Mutational analysis of a minibinder against a Croceivirga CAP domain-containing protein

The target was a CAP domain-containing protein from Croceivirga.

Target sequence: MKPNGLLLLFLVFLTVFTSCSKTELVEDEEIYETTALLTMSTSEEDLFNMVNTHRVEMGLNKLEFSSEAYKYAEEHNEYMIEQNKLSHDFFSSRASNLSNETGAVYVGENVAKEYNTNLGAFQGWYNSPPHRKTMEGEFTHAAVSIVVSPRGVPYFTQIFYRK

Starting binder sequence: MNEILSQPMFLNGNTIVIEAWAKDEEEAEEIIEEIIEDVEELYPGEEIEVEVEVEEEDGYLKLTITFTFLN

Structure prediction before any mutation:
């Protein structure tokens, strides 16, 4: 066992707590990295909530946000923007990595682009039976990423998984 | 707006199951080929048995592709 790993981290954290004017931190960069890397924007959260509202209306469970799924959804949006093409390229790799990080045993993905509004994207998926079935699947966690290309085209990726 | 592909992937034991939906047989063949290629690239050198099932669902072709890893 490593008895002193905490001691090294505490060294930085200790200086934070001993000063009345020091509001640091504990600061350490872990707090900032977690916050900066793992939260949805307001627009992404809005679309995520639309999915959960729909699931509840159908008698299904609400999905918990997953920062791991969010990372992969954002990376895939960036890939699709670079390719200028909607696709599920490399989905098997995303699902495998997500499974290794979270214990997921079932993963689903929906993609869309060029919708002007979150409602438009949601309705596009809802009115397409395969995409609707994915949103209504037996999942426990999800994330939504929205990335706007340099040309102003929004790309949308939903990732869902069951733990 | 080509988001027909919804790819559920079940990862348990020595088996991977991928589901996808295609609008017709031509798209189904393309999807199956891409999925098989992607899984084989992810697990190079593995001995894998592949099974493909196709059934009609809501006017789409539902594809179920099962990869069994042979030890």
């Amino acid at each position: 066992m490593k008895p002193n790993g905490l001691l090294l981290l505490f060294l930085v954290f200790l200086t934070v707590f001993t000063s009345c004017s020091k509001t640091e931190l504990v600061e350490d960069e872990e707090i900032y990295e977690t916050t900066a890397l793992l939260t949805m924007s307001t627009s992404e959260e809005d679309l995520f909530n639309m999915v959960n509202t729909h699931r509840v209306e159908m008698g299904l469970n609400k999905l918990e946000f997953s920062s791991e799924a969010y990372k992969y959804a954002e990376e895939h949006n960036e890939y699709m923007i670079e390719q200028n093409k909607l696709s599920h390229d490399f989905f098997s790799s995303r699902a495998s990595n997500l499974s290794n990080e979270t214990g997921a045993v079932y993963v689903g993905e929906n993609v869309a682009k060029e919708y002007n509004t979150n409602l438009g994207a949601f309705q596009g998926w809802y009115n397409s039976p395969p995409h609707r079935k994915t949103m209504e699947g037996e999942f426990t966690h999800a994330a939504v990423s929205i990335v706007v290309s340099p040309r102003g085209v929004p790309y949308f990726t939903q990732i869902f998984y069951r733990k | 707006m080509n988001e027909i592909l919804s790819q559920p992937m079940f990862l348990n034991g020595n088996t991977i199951v991928i589901e996808a939906w295609a609008k017709d047989e031509e798209e189904a063949e393309e999807i199956i080929e891409e999925i098989i290629e992607d899984v084989e690239e992810l697990y190079p050198g593995e001995e894998i048995e592949v099974e493909v099932e196709v059934e009609e669902e809501d006017g789409y072709l539902k594809l179920t592709i099962t990869f069994t890893f042979l030890n």

All structures and binding effects described here were predicted by computation, not measured in the laboratory.

(1) Examined in silico, Ser6Tyr + Met9Glu looked like a downgrade from the starting design. It put a bulky ring and a negative charge on the binder's first strand. Neither design could be placed reliably on the target, so contacts offered no explanation.

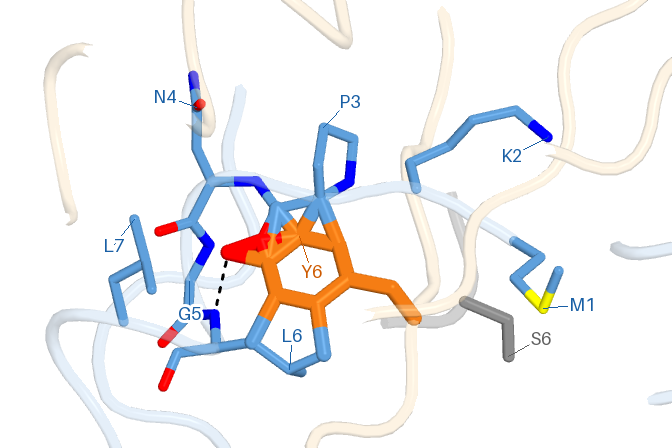
Ser6Tyr near target Met1 to Leu7, with the old binder superposed on the new pose, the old side chain gray, the new one orange and target residues blue. The close-ups each come from a single predicted structure, whose polar contacts are dashed; the description keeps to bonds found in a majority of the models.

(2) Ser6Thr + Phe10Tyr was predicted to strengthen binding and became the working design. A defined pose emerged, with the first strand paired against a target strand. Binder Thr6 hydrogen-bonded to target Asn110, Thr134 and the Glu109 backbone, and rested against Pro130 and His131. Binder Tyr10 contacted and hydrogen-bonded to target Tyr106. Threonine's preference for strands and tyrosine's added hydroxyl may both have helped.

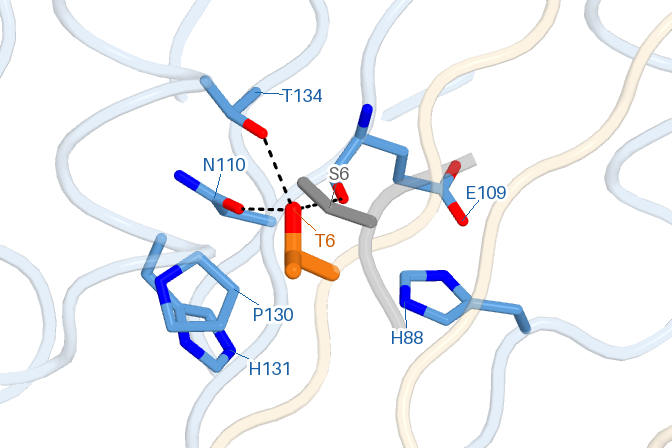
Ser6Thr among target His88, Glu109, Asn110, Pro130, His131 and Thr134.

(3) Gln7Ile + Leu11Ile impaired modelled binding and left the pose uncertain. Binder Gln7 had lain against target His88 and Phe91, and binder Leu11 against target Ala95, both within the paired strand. Branching near the backbone may have fitted poorly, but neither mutation was isolated.

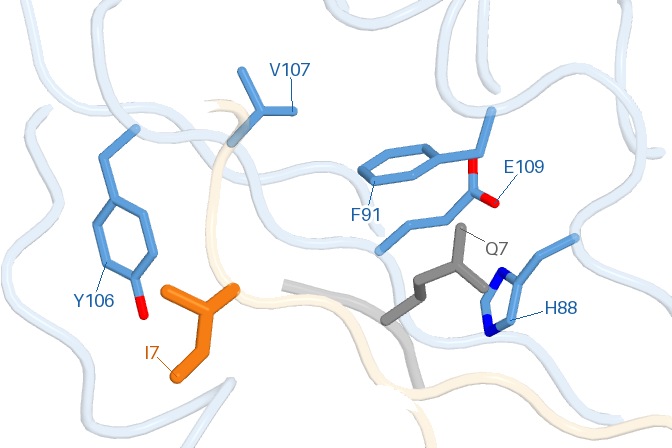
Gln7Ile, superposed on the earlier pose, near target His88, Phe91 and Glu109.

(4) For predicted binding, Asn2Pro + Gln7Ile was strongly detrimental, and no reliable pose remained. Proline could not donate the hydrogen bond that binder Asn2 had made to the target Glu114 backbone. This second loss involving Gln7Ile suggested, without proving, that the glutamine mattered.

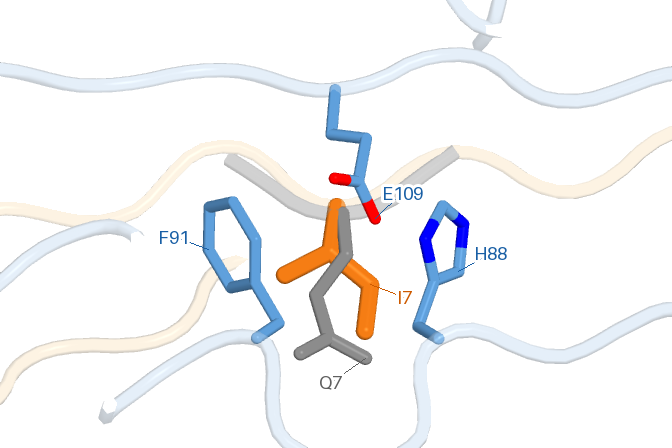
Gln7Ile beside target His88, Phe91 and Glu109.

(5) Upon Met9Arg + Tyr10Phe, the complex was predicted to form far less readily, and its geometry became uncertain. Binder Met9 had nestled against target Phe91, Ser92 and Ala95, a largely nonpolar patch probably ill suited to a charge. Phenylalanine also removed the binder hydroxyl that had bonded to target Tyr106.

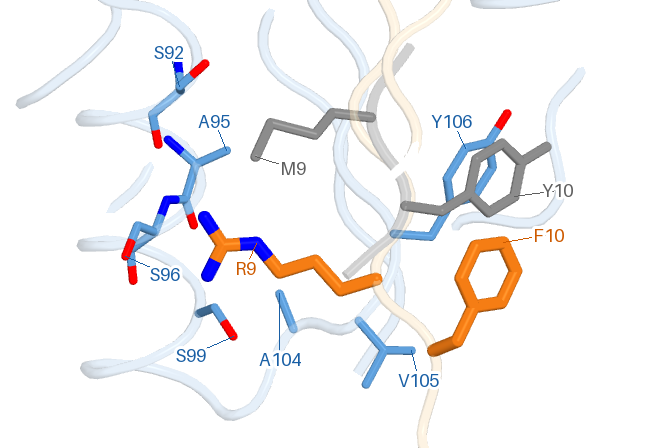
Met9Arg + Tyr10Phe, superposed on the earlier pose, near target Ser92, Ala95 and Tyr106.

(6) Relative to the working design, Tyr10Trp + Asp38Trp strongly disfavored the modelled complex. Tryptophans replaced the binder's partner for target Tyr106 and a helix residue that had only grazed target Phe90 and Ser92. Without a dependable pose, the loss could not be assigned to either.

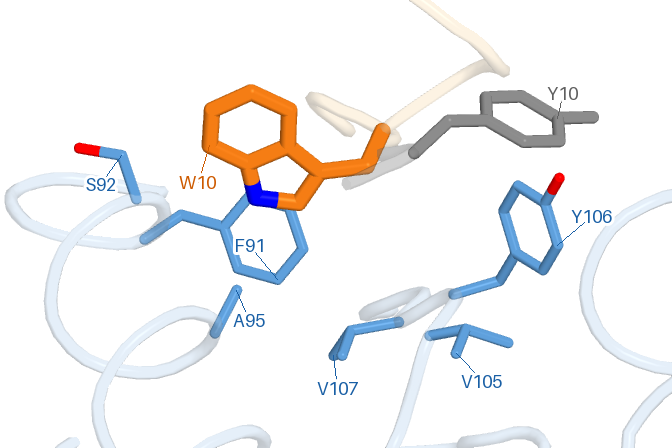
Tyr10Trp near target Val105, Tyr106 and Val107.

(7) In silico, Leu5Gly + Pro8Val looked like a large upgrade and became the working design. Binder Gly5 gave up leucine's packing against target Leu86, Ser87, His88 and Val111 but kept its backbone hydrogen bonds. Binder Val8 retained proline's contact with target Tyr106 and added Gly108, while binder Leu11 now reached target Ser99 and Val105. Glycine may have relieved crowding, and valine may have regularized the strand.

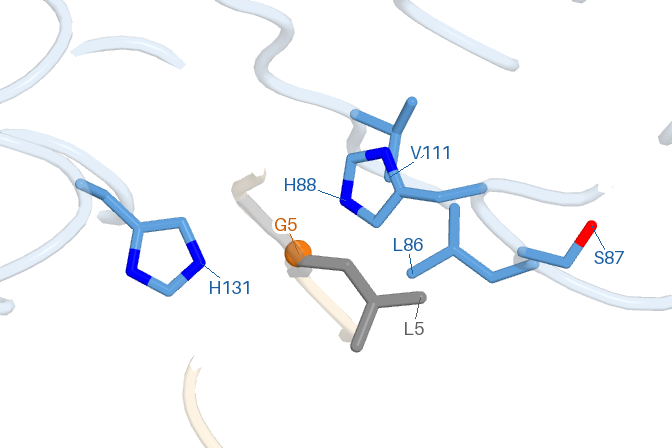
Leu5Gly among target Leu86, Ser87, His88, Val111 and His131.

(8) Tyr10Trp + Leu11Arg was predicted to leave binding essentially unchanged and was not retained. Binder Trp10 still leaned on target Tyr106. Binder Arg11 lost leucine's close packing and its backbone bond to target Val105, while binder Glu34 gained contact with target Asp89. This end of the strand appeared tolerant in the new background.

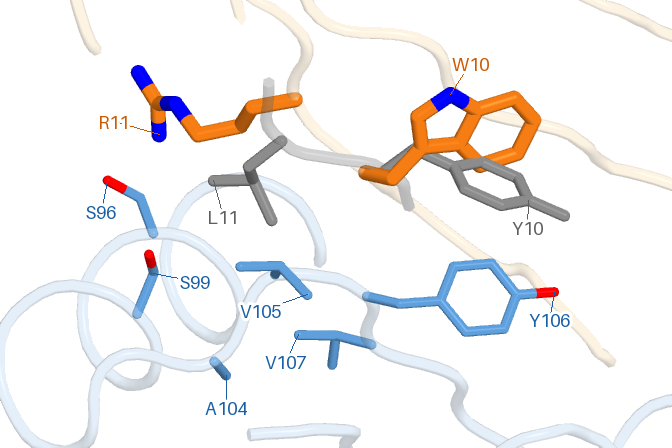
Tyr10Trp + Leu11Arg near target Ser96, Ser99, Val105 and Tyr106.

(9) Ile4Phe + Glu41Val impaired computed binding. Binder Ile4 had fitted among target Ala112, Tyr115, Trp125 and His131; phenylalanine exchanged the Trp125 contact for Ser128, perhaps because the ring seated differently. Binder Val41 lost only a glancing contact with target Phe90.

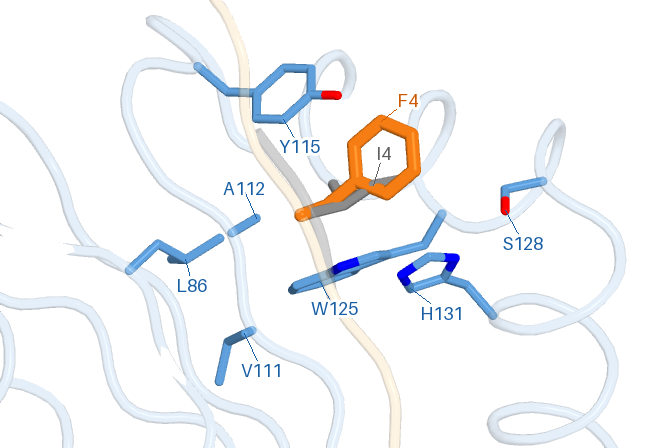
Ile4Phe among target Ala112, Tyr115, Trp125, Ser128 and His131.

(10) For predicted binding, Met1His + Glu3Gln was neutral and was not retained. Both positions kept their backbone bonds, to target Glu114 and Lys113 respectively, and binder Gln3 still touched target Leu86. Binder Asn2 lost a hydrogen bond, but reliance on backbone contacts plausibly explained the tolerance.

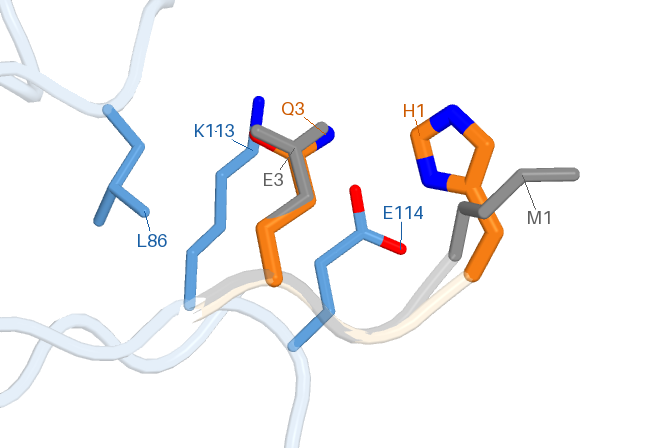
Met1His + Glu3Gln beside target Leu86, Lys113 and Glu114.

(11) Upon Asp38Asn + Tyr43Phe, the complex was expected to form about as readily, and the working design stood. Binder Asn38 traded a hydrogen bond to the target Phe90 backbone for bonds to target Ser92 and Ser93. Binder Phe43 lacked the hydroxyl that had bonded to target Ser96. Gains and losses may have cancelled.

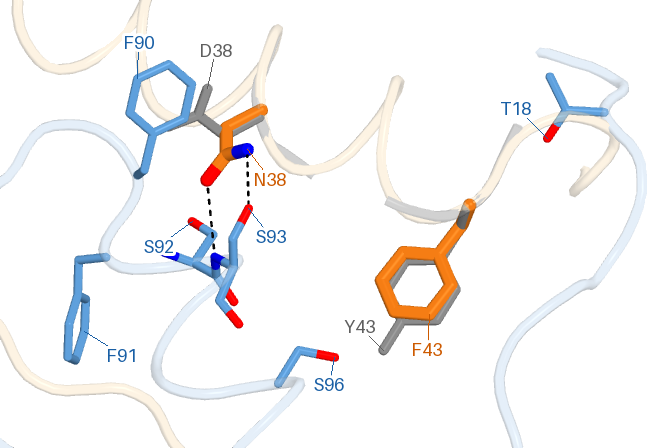
Asp38Asn + Tyr43Phe near target Phe90, Ser92, Ser93 and Ser96, with the old binder superposed on the new pose.

(12) Relative to the working design, Ile4Ala + Tyr60Trp seemed to leave modelled complex formation unaffected and was not retained. The pose shifted: binder Ala4 left isoleucine's pocket for target Leu86, and binder Glu3 unpaired from target Lys113. Binder Trp60 lost a hydrogen bond to target Ser128 but covered His131 as well as Pro130, possibly compensating.

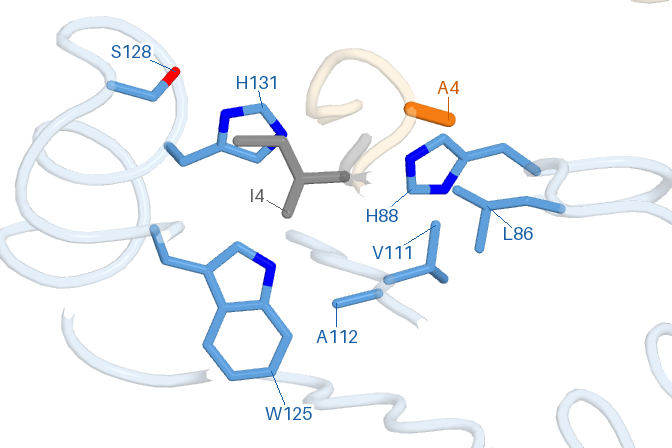
Ile4Ala near target Leu86, Ala112, Trp125 and His131.

(13) Examined in silico, Glu3Asp + Ile18Ala looked like a large downgrade. The contacts explained little: binder Asp3 kept glutamate's partners, binder Ile18 had only brushed target Ser92, and binder Leu11 slid from target Ser99 and Val105 to Ala95 and Ser96. Both new residues favor strands less and may have loosened the binder's sheet.

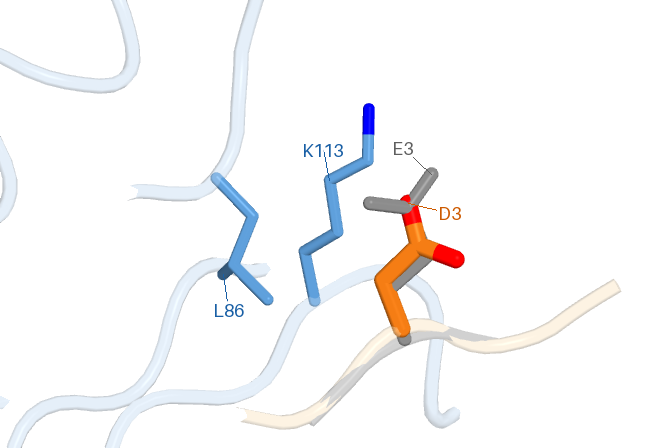
Glu3Asp beside target Leu86 and Lys113.

(14) Thr6Trp + Glu34Arg was predicted to weaken binding greatly. Binder Arg34 turned a like-charge approach to target Asp89 into a salt bridge. However, binder Trp6 forfeited the hydrogen bonds to target Glu109, Asn110, His131 and Thr134, and binder Tyr60 lost its bond to target Ser128. Disrupting this compact polar site probably outweighed the new charge pair.

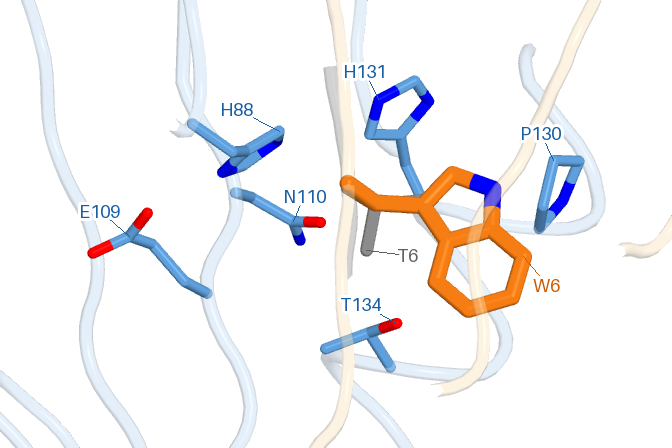
Thr6Trp among target His88, Glu109, Asn110, Pro130, His131 and Thr134.

(15) Val8Leu + Asp58Tyr did not appreciably move computed binding and was not retained. Binder Leu8 stayed on target Tyr106 and reached Thr134 instead of Gly108, while binder Tyr58 met target Pro129 as aspartate had. The packing was apparently equivalent.

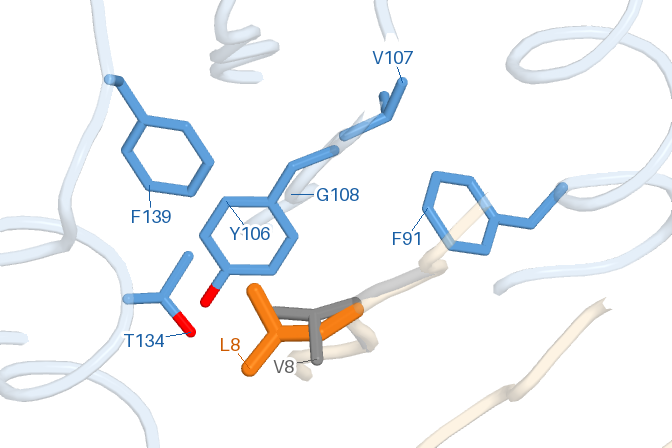
Val8Leu near target Tyr106, Gly108 and Thr134.

(16) For predicted binding, Glu3Met + Glu34Phe was detrimental. Binder Met3 left target Leu86 for Glu114 and Tyr115, and binder Asn2 lost its hold on those two residues, perhaps through displacement. New packing of binder Phe34 against target Asp89 and Phe90 did not prevent the decline.

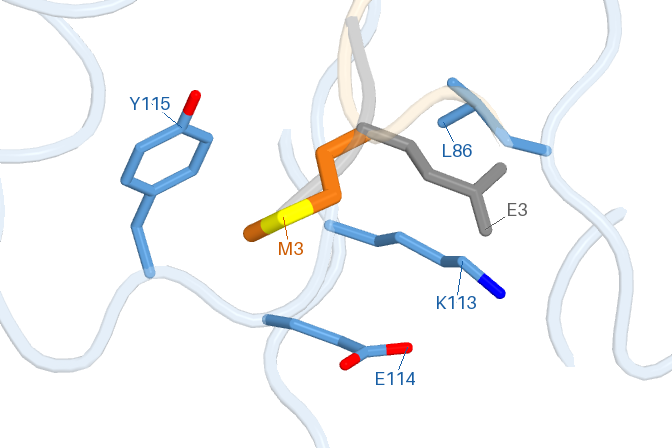
Glu3Met near target Leu86, Lys113, Glu114 and Tyr115.

(17) Upon Leu11Ile + Val39Ile, the complex was predicted to form about as readily, and the working design stood. Binder Ile11 kept its backbone bond to target Val105 but lost leucine's packing, while the longer binder Ile39 settled against target Ser92. This tolerance added suspicion to Gln7Ile in mutant 3, although the backgrounds differed.

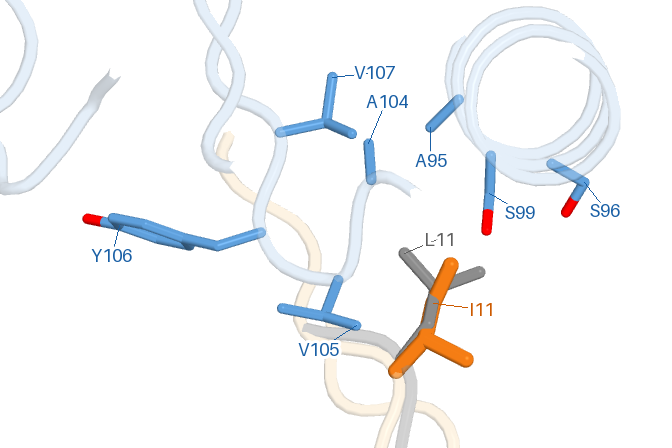
Leu11Ile near target Ala95, Ser99 and Val105.

(18) Relative to the working design, Gly5Leu + Tyr43Ser strongly disfavored the modelled complex. Binder Leu5 regained its former packing, binder Ser43 no longer reached target Ser96, and binder Leu11 left target Ser99. Mutant 11 had tolerated losing the Ser96 bond, so leucine's bulk was a plausible cause, though removing the aromatic ring could also have contributed.

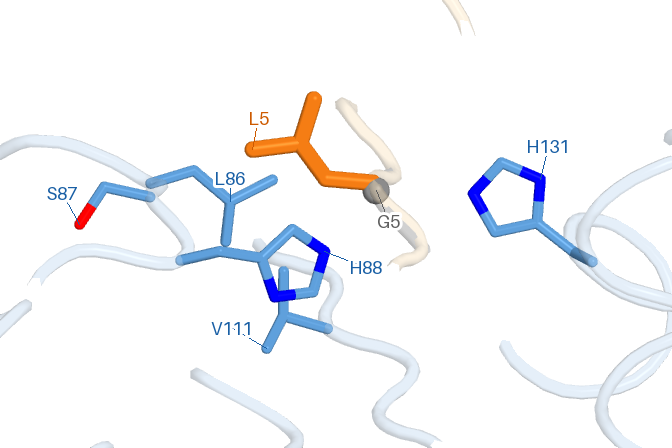
Gly5Leu among target Leu86, Ser87, His88, Val111 and His131.

The best design was mutant 7, carrying Leu5Gly + Ser6Thr + Pro8Val + Phe10Tyr. It had a confidently modelled interface and far better predicted binding than the starting design.

Final sequence: MNEIGTQVMYLNGNTIVIEAWAKDEEEAEEIIEEIIEDVEELYPGEEIEVEVEVEEEDGYLKLTITFTFLN

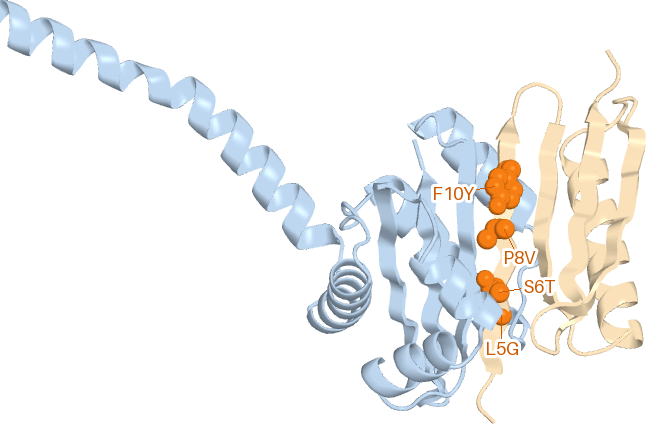
The final complex, with the target pale blue, the binder pale orange and side chains differing from the start as orange spheres.

Overall, the predictions favored a binder whose residues 3 to 11 paired, backbone to backbone, with target Val105 to Lys113. At the center of this strand they preferred glycine at binder position 5, a small hydrogen-bonding threonine at 6, glutamine at 7, valine or leucine at 8 and nonpolar methionine at 9. Binder Ile4 occupied an aromatic pocket, and tyrosine or tryptophan at 10 covered target Tyr106. Binder positions 1 and 11, and the supporting contacts at 38, 43, 58 and 60, each accepted some substitution.

The predictions disfavored mutants with bulk at binder positions 5 or 6, phenylalanine at 4, isoleucine at 7, proline at 8 or charge at 9, and added contacts alone did not ensure a gain. Because every mutant carried two mutations, these preferences for individual positions remained inferences.